Editing a nanobody against a Pcc1-like subunit

An arginine stands out on one helix of the target site, its positive charge set among leucine, isoleucine and valine side chains, with two aspartates farther along and a β-strand alongside. The target is the Pcc1-like subunit of the KEOPS complex from Methanomicrobiales, or possibly one domain of it, and the binder is a 126-residue nanobody. Every structure here is modelled, and each stated effect on binding comes from calculation rather than experiment.

Target: MSLISGKITTYHRNAECVAKAIASDNLKSMQTNSKGNTVITEIKGNKLRSIIASVDDYLMNLSISEDVCSYISEK

Starting nanobody: DVQLVESGGGLVQAGGSLRVSCAASGRLSSNYVMGWFRQAPGKEREFVAAILLGIDVTYYADSVKGRFTISRDSAKNTVYLQMNSLKPEDTAVYYCAAFPGGREAPLYDSEDDYYWGQGTQVTVSS

Here is the predicted structure of the unmutated complex.
């Protein structure tokens, strides 16, 4: 079987803001949702290293989204 | 250099459970992925499951998703694979591997760049 699933779970003070911000940058293979203080993103693909590289790009974008959402929340 | 040591393999009846462990010696940065591949006789080695050492990111082959759970001990360089609802098709040598995460994917999965354990046999009898 060649299909592989990745799951990223991260914690944020304003998870809803972060999930909304990151969703516009996500690849079509990614699905992002929030619940409570948690952001969960799932990705599917058939090549492990491609998924890992996509997850790395997602994590960089997530850091940016967290910064934006932290600024908004602090006001 | 990093050395990986697997343990916990064995013989189990179909429907049973096993937990395999992989301990890493040496330095692995938090951007490394550790995980499991398996190889049955006459078949190519296939990916099973992996976890990123720094944050909660897990990867599973569809064939094991829902039955296998990968985890790590945050105090140790140790990764666990809890294998439940085992089937005869899960019979294989299970290899621990470690490699950098966050890399551009090569044109092929170059296993020469991975750290590999020696493997542990898992046998599931019908």

Residues are numbered sequentially along each chain, not by an antibody scheme. In the starting model, binder D56, T58, Y60 and D62, in and just after CDR2, form backbone hydrogen bonds with target T9, K7, S5 and L3, respectively. Binder F47, I55, V57, Y59 and F99 lie against nonpolar target residues, while binder D109 and Y114 engage the arginine, R49. All edits are in the binder, and each mutant is compared with the parent sequence, meaning the best design so far.

Mutant 1. The edits are T58Q in CDR2 and G101V, G102R and D113E in CDR3. T58 pairs with the backbone of target K7, both glycines graze target I52, G102 also brushes target D56, and D113 has no stable contact. The combination is predicted to be very harmful. No reliable binding pose emerges. Glycine allows tight turns, so replacing two may distort the loop, although the four edits cannot be separated.

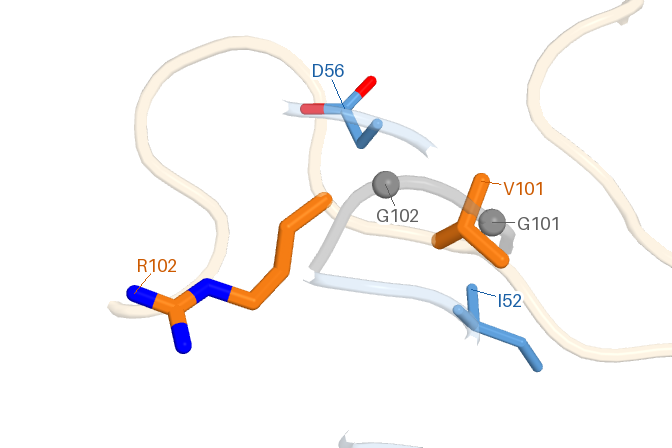
G101V and G102R are overlaid on the parent's pose near target I52 and D56, with old side chains gray, new ones orange and target residues blue. Here and below, any dashes link polar atoms that lie close in one sampled model; the description keeps to bonds found in a majority of the models.

Mutant 2. D56A and T58N change the CDR2 residues paired with target T9 and K7. In CDR3, G101R replaces a glycine that skims target I52, and Y114R removes a tyrosine hydrogen-bonded to target R49. This mutant underperforms badly in silico and cannot be placed with confidence. Two added positive charges may be unwelcome near R49.

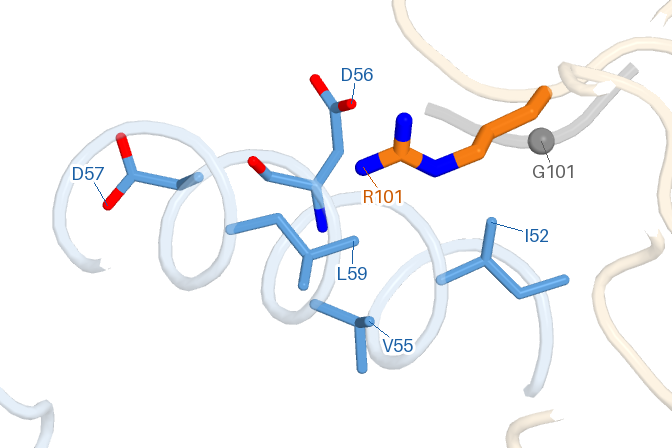
G101R is overlaid on the parent's pose near target I52, V55, D56, D57 and L59.

Mutant 3. Two CDR3 side chains shrink, through E104A and Y108S. E104 has no lasting contact with the target, and Y108 only brushes target R49. The pair is predicted to be strongly harmful, leaving no dependable pose. Such slight contacts do not explain the result.

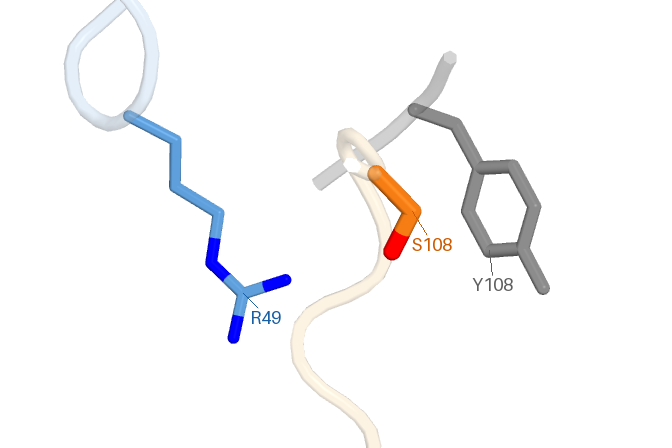
Y108S is overlaid on the parent's pose beside target R49.

Mutant 4. I55N, D56N and T58S alter CDR2, where the old residues rest on target L59, pair with target T9 and pair with target K7, respectively. S110V changes a CDR3 residue with no regular partner. In silico, the mutant falls far below the parent sequence, and its position on the target is uncertain. Asparagine is a poor match for a leucine, and serine favors strands less than threonine does; either might contribute.

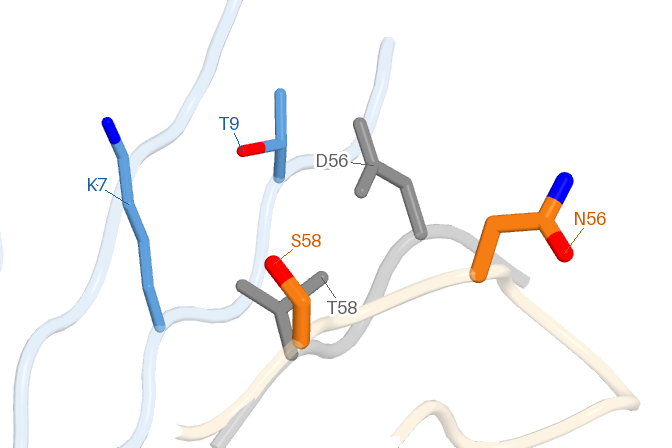
D56N and T58S are overlaid on the parent's pose with target K7 and T9.

Mutant 5. D56S changes the CDR2 partner of target T9, alongside F99A, R103E and D113S in CDR3. F99 presses on target I52, R103 grazes target A53, and D113 makes no steady contact. The predicted harm is large, and no credible pose remains. Plausibly, alanine leaves I52 less covered, while glutamate brings a negative charge toward target D56 and D57.

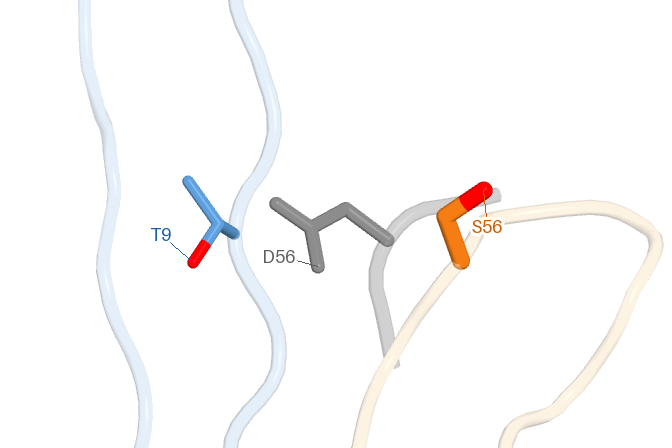
D56S is overlaid on the parent's pose next to target T9.

Mutant 6. A105Y and P106T replace adjacent CDR3 residues, each in faint contact with target R49. Together they are predicted to be helpful, and this mutant becomes the parent sequence. Y105 still only brushes R49, and T106 has no stable contact. The gains lie elsewhere: binder F99 now rests against R49, and binder P100 and R103 form hydrogen bonds involving backbone atoms with target R49 and D56, respectively. The edits may therefore act by letting the loop settle differently.

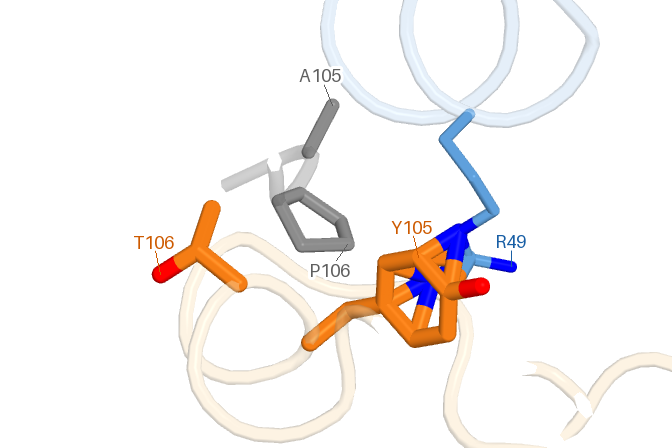
A105Y and P106T are shown near target R49, with the old binder overlaid on the new pose.

Mutant 7. Y59N replaces the CDR2 tyrosine that covers target L48, I51, I52 and V55. In CDR3, G101Y fills out a glycine that grazes target I52 and D56, and R103K changes an arginine that now bonds to target D56 and forms a salt bridge with target D57. The mutant underperforms severely in silico, with no trustworthy pose. Lysine keeps the charge, so a likelier cause is the short, polar asparagine facing a hydrophobic patch, or crowding by the new tyrosine.

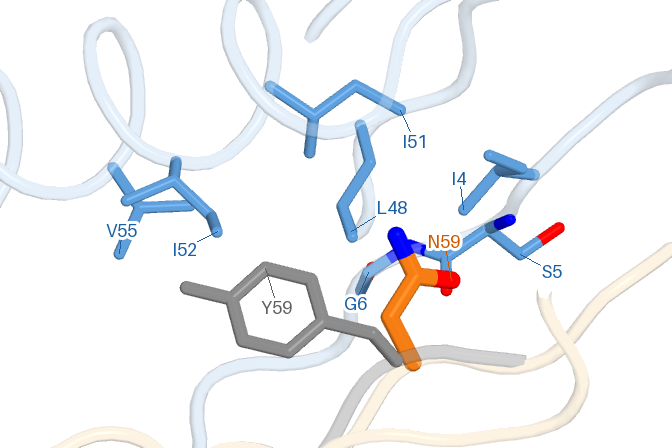
Y59N is overlaid on the parent's pose among target L48, I51, I52 and V55.

Mutant 8. M34E in CDR1 accompanies Y105F and D109R in CDR3. Y105 lightly touches target R49, while neither M34 nor D109 holds a steady target contact in this parent. The set is predicted to be very harmful. The binder shifts, and although R109 makes a backbone hydrogen bond to R49, binder F99 and P100 lose their contacts with that residue. Neither E34 nor F105 engages the target. This methionine usually points into a nanobody's core, where a charge could be disruptive, and R109 may also repel R49.

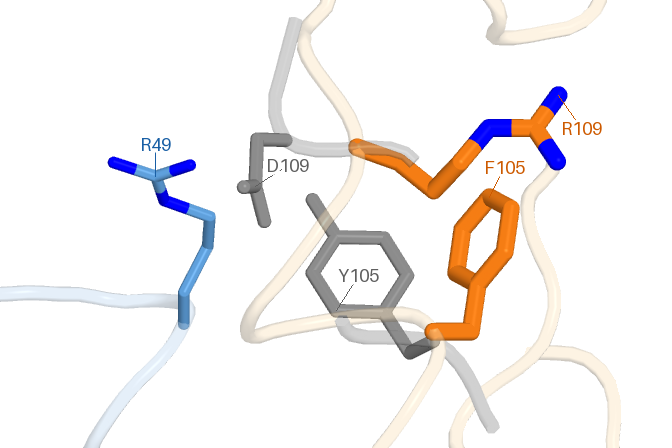
Y105F and D109R are shown with target R49.

Mutant 9. V33Y enlarges a CDR1 residue that just reaches target I52, while Y105A, T106A and Y108S trim CDR3. Of those three, only Y105 touches the target, faintly, at R49. This mutant outperforms the parent sequence in silico and replaces it. Y33 and the restored A105 both pack against I52, S108 brushes R49, and A106 has no steady partner. Binder V57 loses its contact with target V55, and binder F99 and P100 lose theirs with R49. Fuller burial of I52 may outweigh those losses, but no single edit can take the credit.

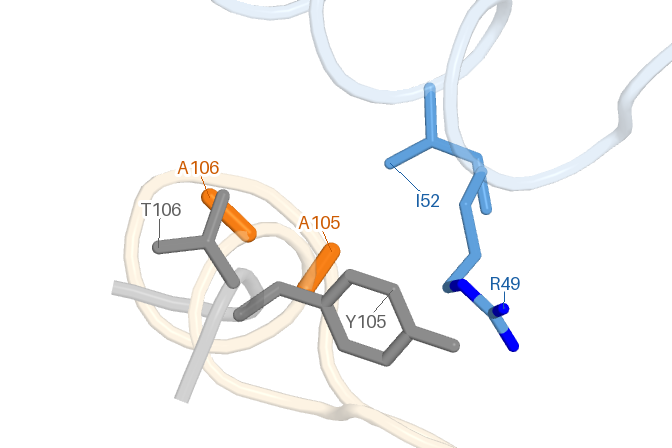
Y105A and T106A are shown near target R49 and I52.

Mutant 10. The edits are D56I and Y59D in CDR2 and G102R in CDR3. Binder D56 pairs with target T9, Y59 spans target G6, L48, I51, I52 and V55, and G102 skims target I52 and D56. They are predicted to be highly harmful, and no convincing complex forms. Burying an aspartate against nonpolar side chains means stripping its water with no compensating partner, a likely part of the cost.

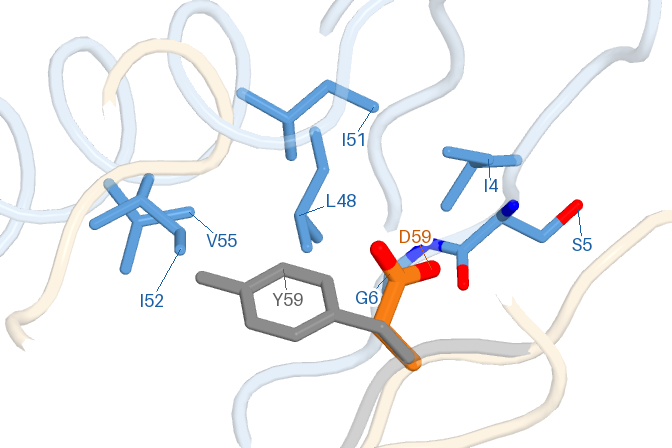
Y59D is overlaid on the parent's pose facing target G6, L48, I51, I52 and V55.

Mutant 11. Y33K changes the CDR1 residue on target I52, T58S the CDR2 partner of target K7, Y59N the tyrosine over the hydrophobic patch, and G101D a CDR3 glycine at the edge of I52. The mutant underperforms by a wide margin in silico, and its pose is unresolved. Three edits put polar or charged groups around I52, which probably favors nonpolar neighbors.

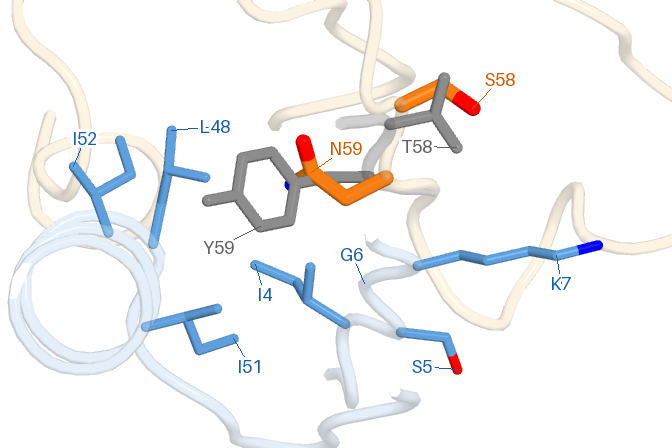
Y59N and T58S are overlaid on the parent's pose near target K7, L48, I51 and I52.

Mutant 12. Y33N replaces the CDR1 ring lying on target I52, and R103Y replaces a CDR3 arginine that, in this parent, only grazes target D56. Much harm is predicted, with no reliable pose to inspect. Lost cover over I52 and a lost positive charge near the target's aspartates are both possible causes.

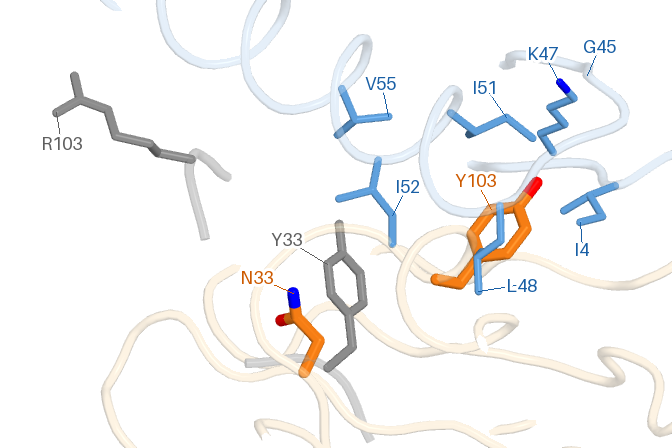
Y33N and R103Y are overlaid on the parent's pose with target L48, I51, I52 and V55.

Mutant 13. Y33P in CDR1 comes with F99Y, R103P and D109E in CDR3. Y33 and F99 both sit on target I52, and F99 also meets target L48; R103 and D109 brush target D56 and R49, respectively. In silico, this mutant greatly underperforms and finds no secure placement. Two prolines could strain the loops, and the added hydroxyl at position 99 may suit its nonpolar surroundings poorly.

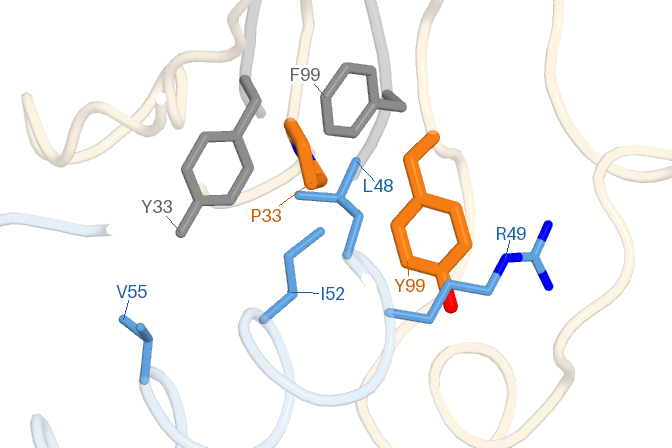
F99Y and Y33P are shown with target L48, R49, I52 and V55.

Mutant 14. Y33A removes the CDR1 ring from target I52, and I55F enlarges the CDR2 residue resting on target L59. The pair is predicted to be strongly harmful. F55 still meets L59 and binder V57 regains target V55, but A33 scarcely reaches I52. Weaker packing there is the most visible explanation, though the phenylalanine may also carry a cost.

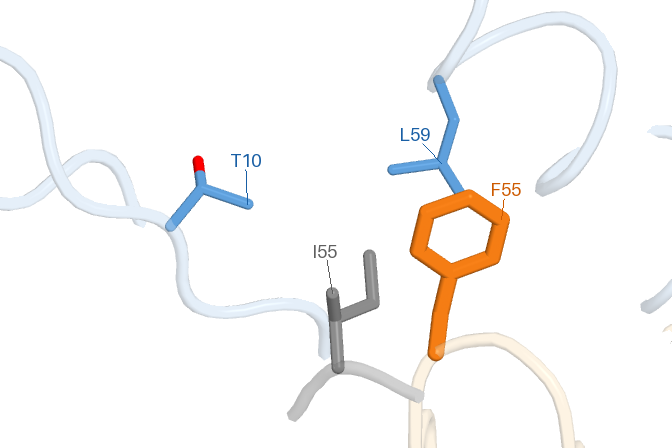
I55F is shown beside target T10 and L59.

Mutant 15. D56A, V57K and Y59D change CDR2 residues that contact target T9, target I8 and the hydrophobic patch, respectively. G102R changes the CDR3 glycine near target I52 and D56. The mutant underperforms heavily in silico, yielding no well-defined pose. Two nonpolar contacts are handed to charged side chains, which probably fit this surface badly.

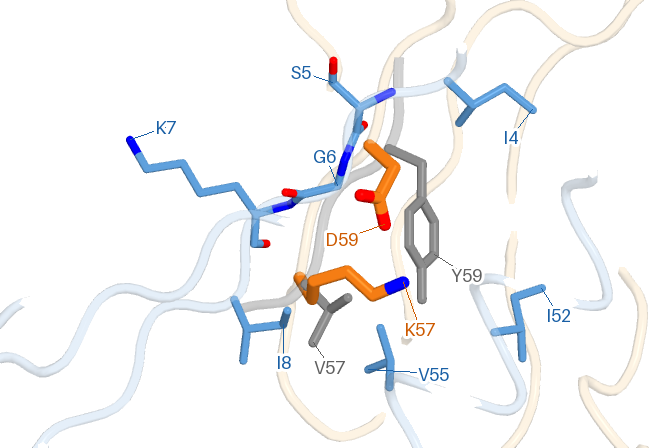
Y59D and V57K are overlaid on the parent's pose near target I8, I52 and V55.

Mutant 16. Y59M changes the CDR2 tyrosine on target G6, L48, I51, I52 and V55, while P100W and E104A change CDR3 residues without stable target contacts. The combination is predicted to be helpful and is carried forward as the parent sequence. M59 packs against I51 and I52, W100 grazes I52, and A104 remains without a steady contact. Binder F37 now reaches L48, V57 regains V55, and R103 recovers its backbone hydrogen bond to target D56, although binder K65 loses a hydrogen bond to target S5.

Unlike asparagine or aspartate, methionine keeps position 59 hydrophobic, and its flexibility may let neighbors close in, though its own effect is not isolated. Both edits of mutant 3 are now present, which suggests that their effect depends on the surrounding sequence.

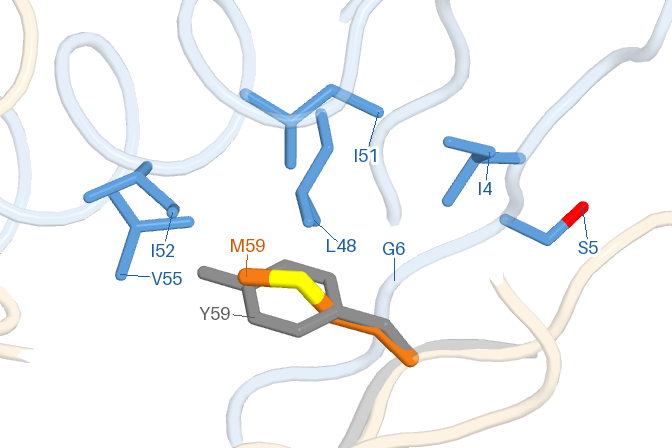
Y59M is shown among target L48, I51, I52 and V55.

Mutant 17. Y33I and I55F change the CDR1 and CDR2 residues on target I52 and L59, and A106T changes a CDR3 alanine that lightly touches target R49 and A53. This mutant underperforms the parent sequence in silico. I33 and F55 keep their partners, T106 brushes R49, and binder K65 again bonds to target S5. However, the contacts of binder F37 with target L48, M59 with I52, and R103 with target D56 through a backbone hydrogen bond are lost. Side-chain shape, as well as hydrophobicity, seems to matter.

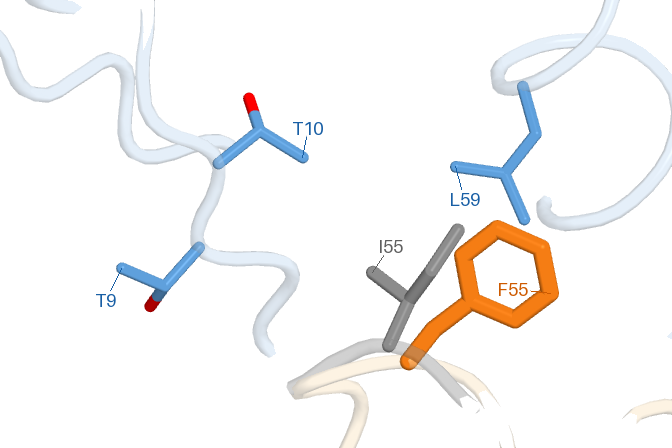
I55F is shown with target T9, T10 and L59.

The best design is mutant 16, which carries V33Y, Y59M, P100W, E104A, P106A and Y108S relative to the start. It far outperforms the starting nanobody in silico, and its interface is modelled with confidence.

Final nanobody: DVQLVESGGGLVQAGGSLRVSCAASGRLSSNYYMGWFRQAPGKEREFVAAILLGIDVTMYADSVKGRFTISRDSAKNTVYLQMNSLKPEDTAVYYCAAFWGGRAAALSDSEDDYYWGQGTQVTVSS

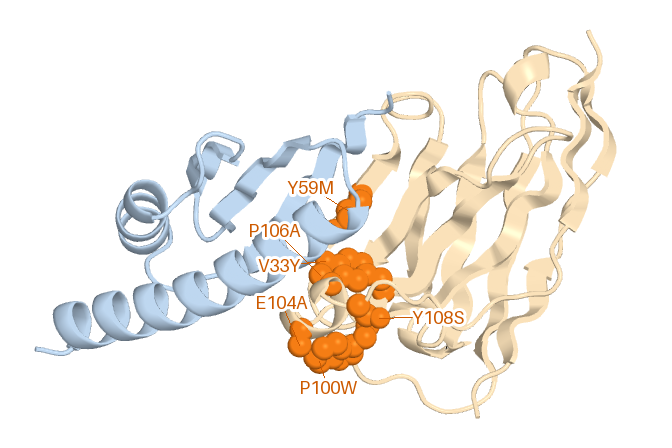
The final complex is shown with the target pale blue, the binder pale orange and side chains that differ from the start as orange spheres.

The predictions favor a binder that pairs with the target's strand and covers the hydrophobic face of its helix. Binder D56, T58, Y60 and D62 supply the backbone pairing, and every mutant altering 56 or 58 fares poorly, though always alongside other edits. Target I52 is best surrounded by large, mostly nonpolar side chains, here binder Y33, M59 and F99, with M59 also on target I51. Binder F37, F47 and F99 cover target L48, binder V57 covers target I8 and V55, and binder I55 meets target L59. At the polar margin, the models favor an arginine at binder 103, forming a salt bridge with target D57, and small residues at 108 and 110, where serines make backbone hydrogen bonds to target R49.

The predictions disfavor short polar or charged side chains at binder 33 and 59, alanine at 33 or 99, charge at 57, and replacement of the glycines at 101 and 102. Phenylalanine at 55 appears only in underperforming mutants. Because the edits come in groups, these are tendencies rather than proven effects of single residues.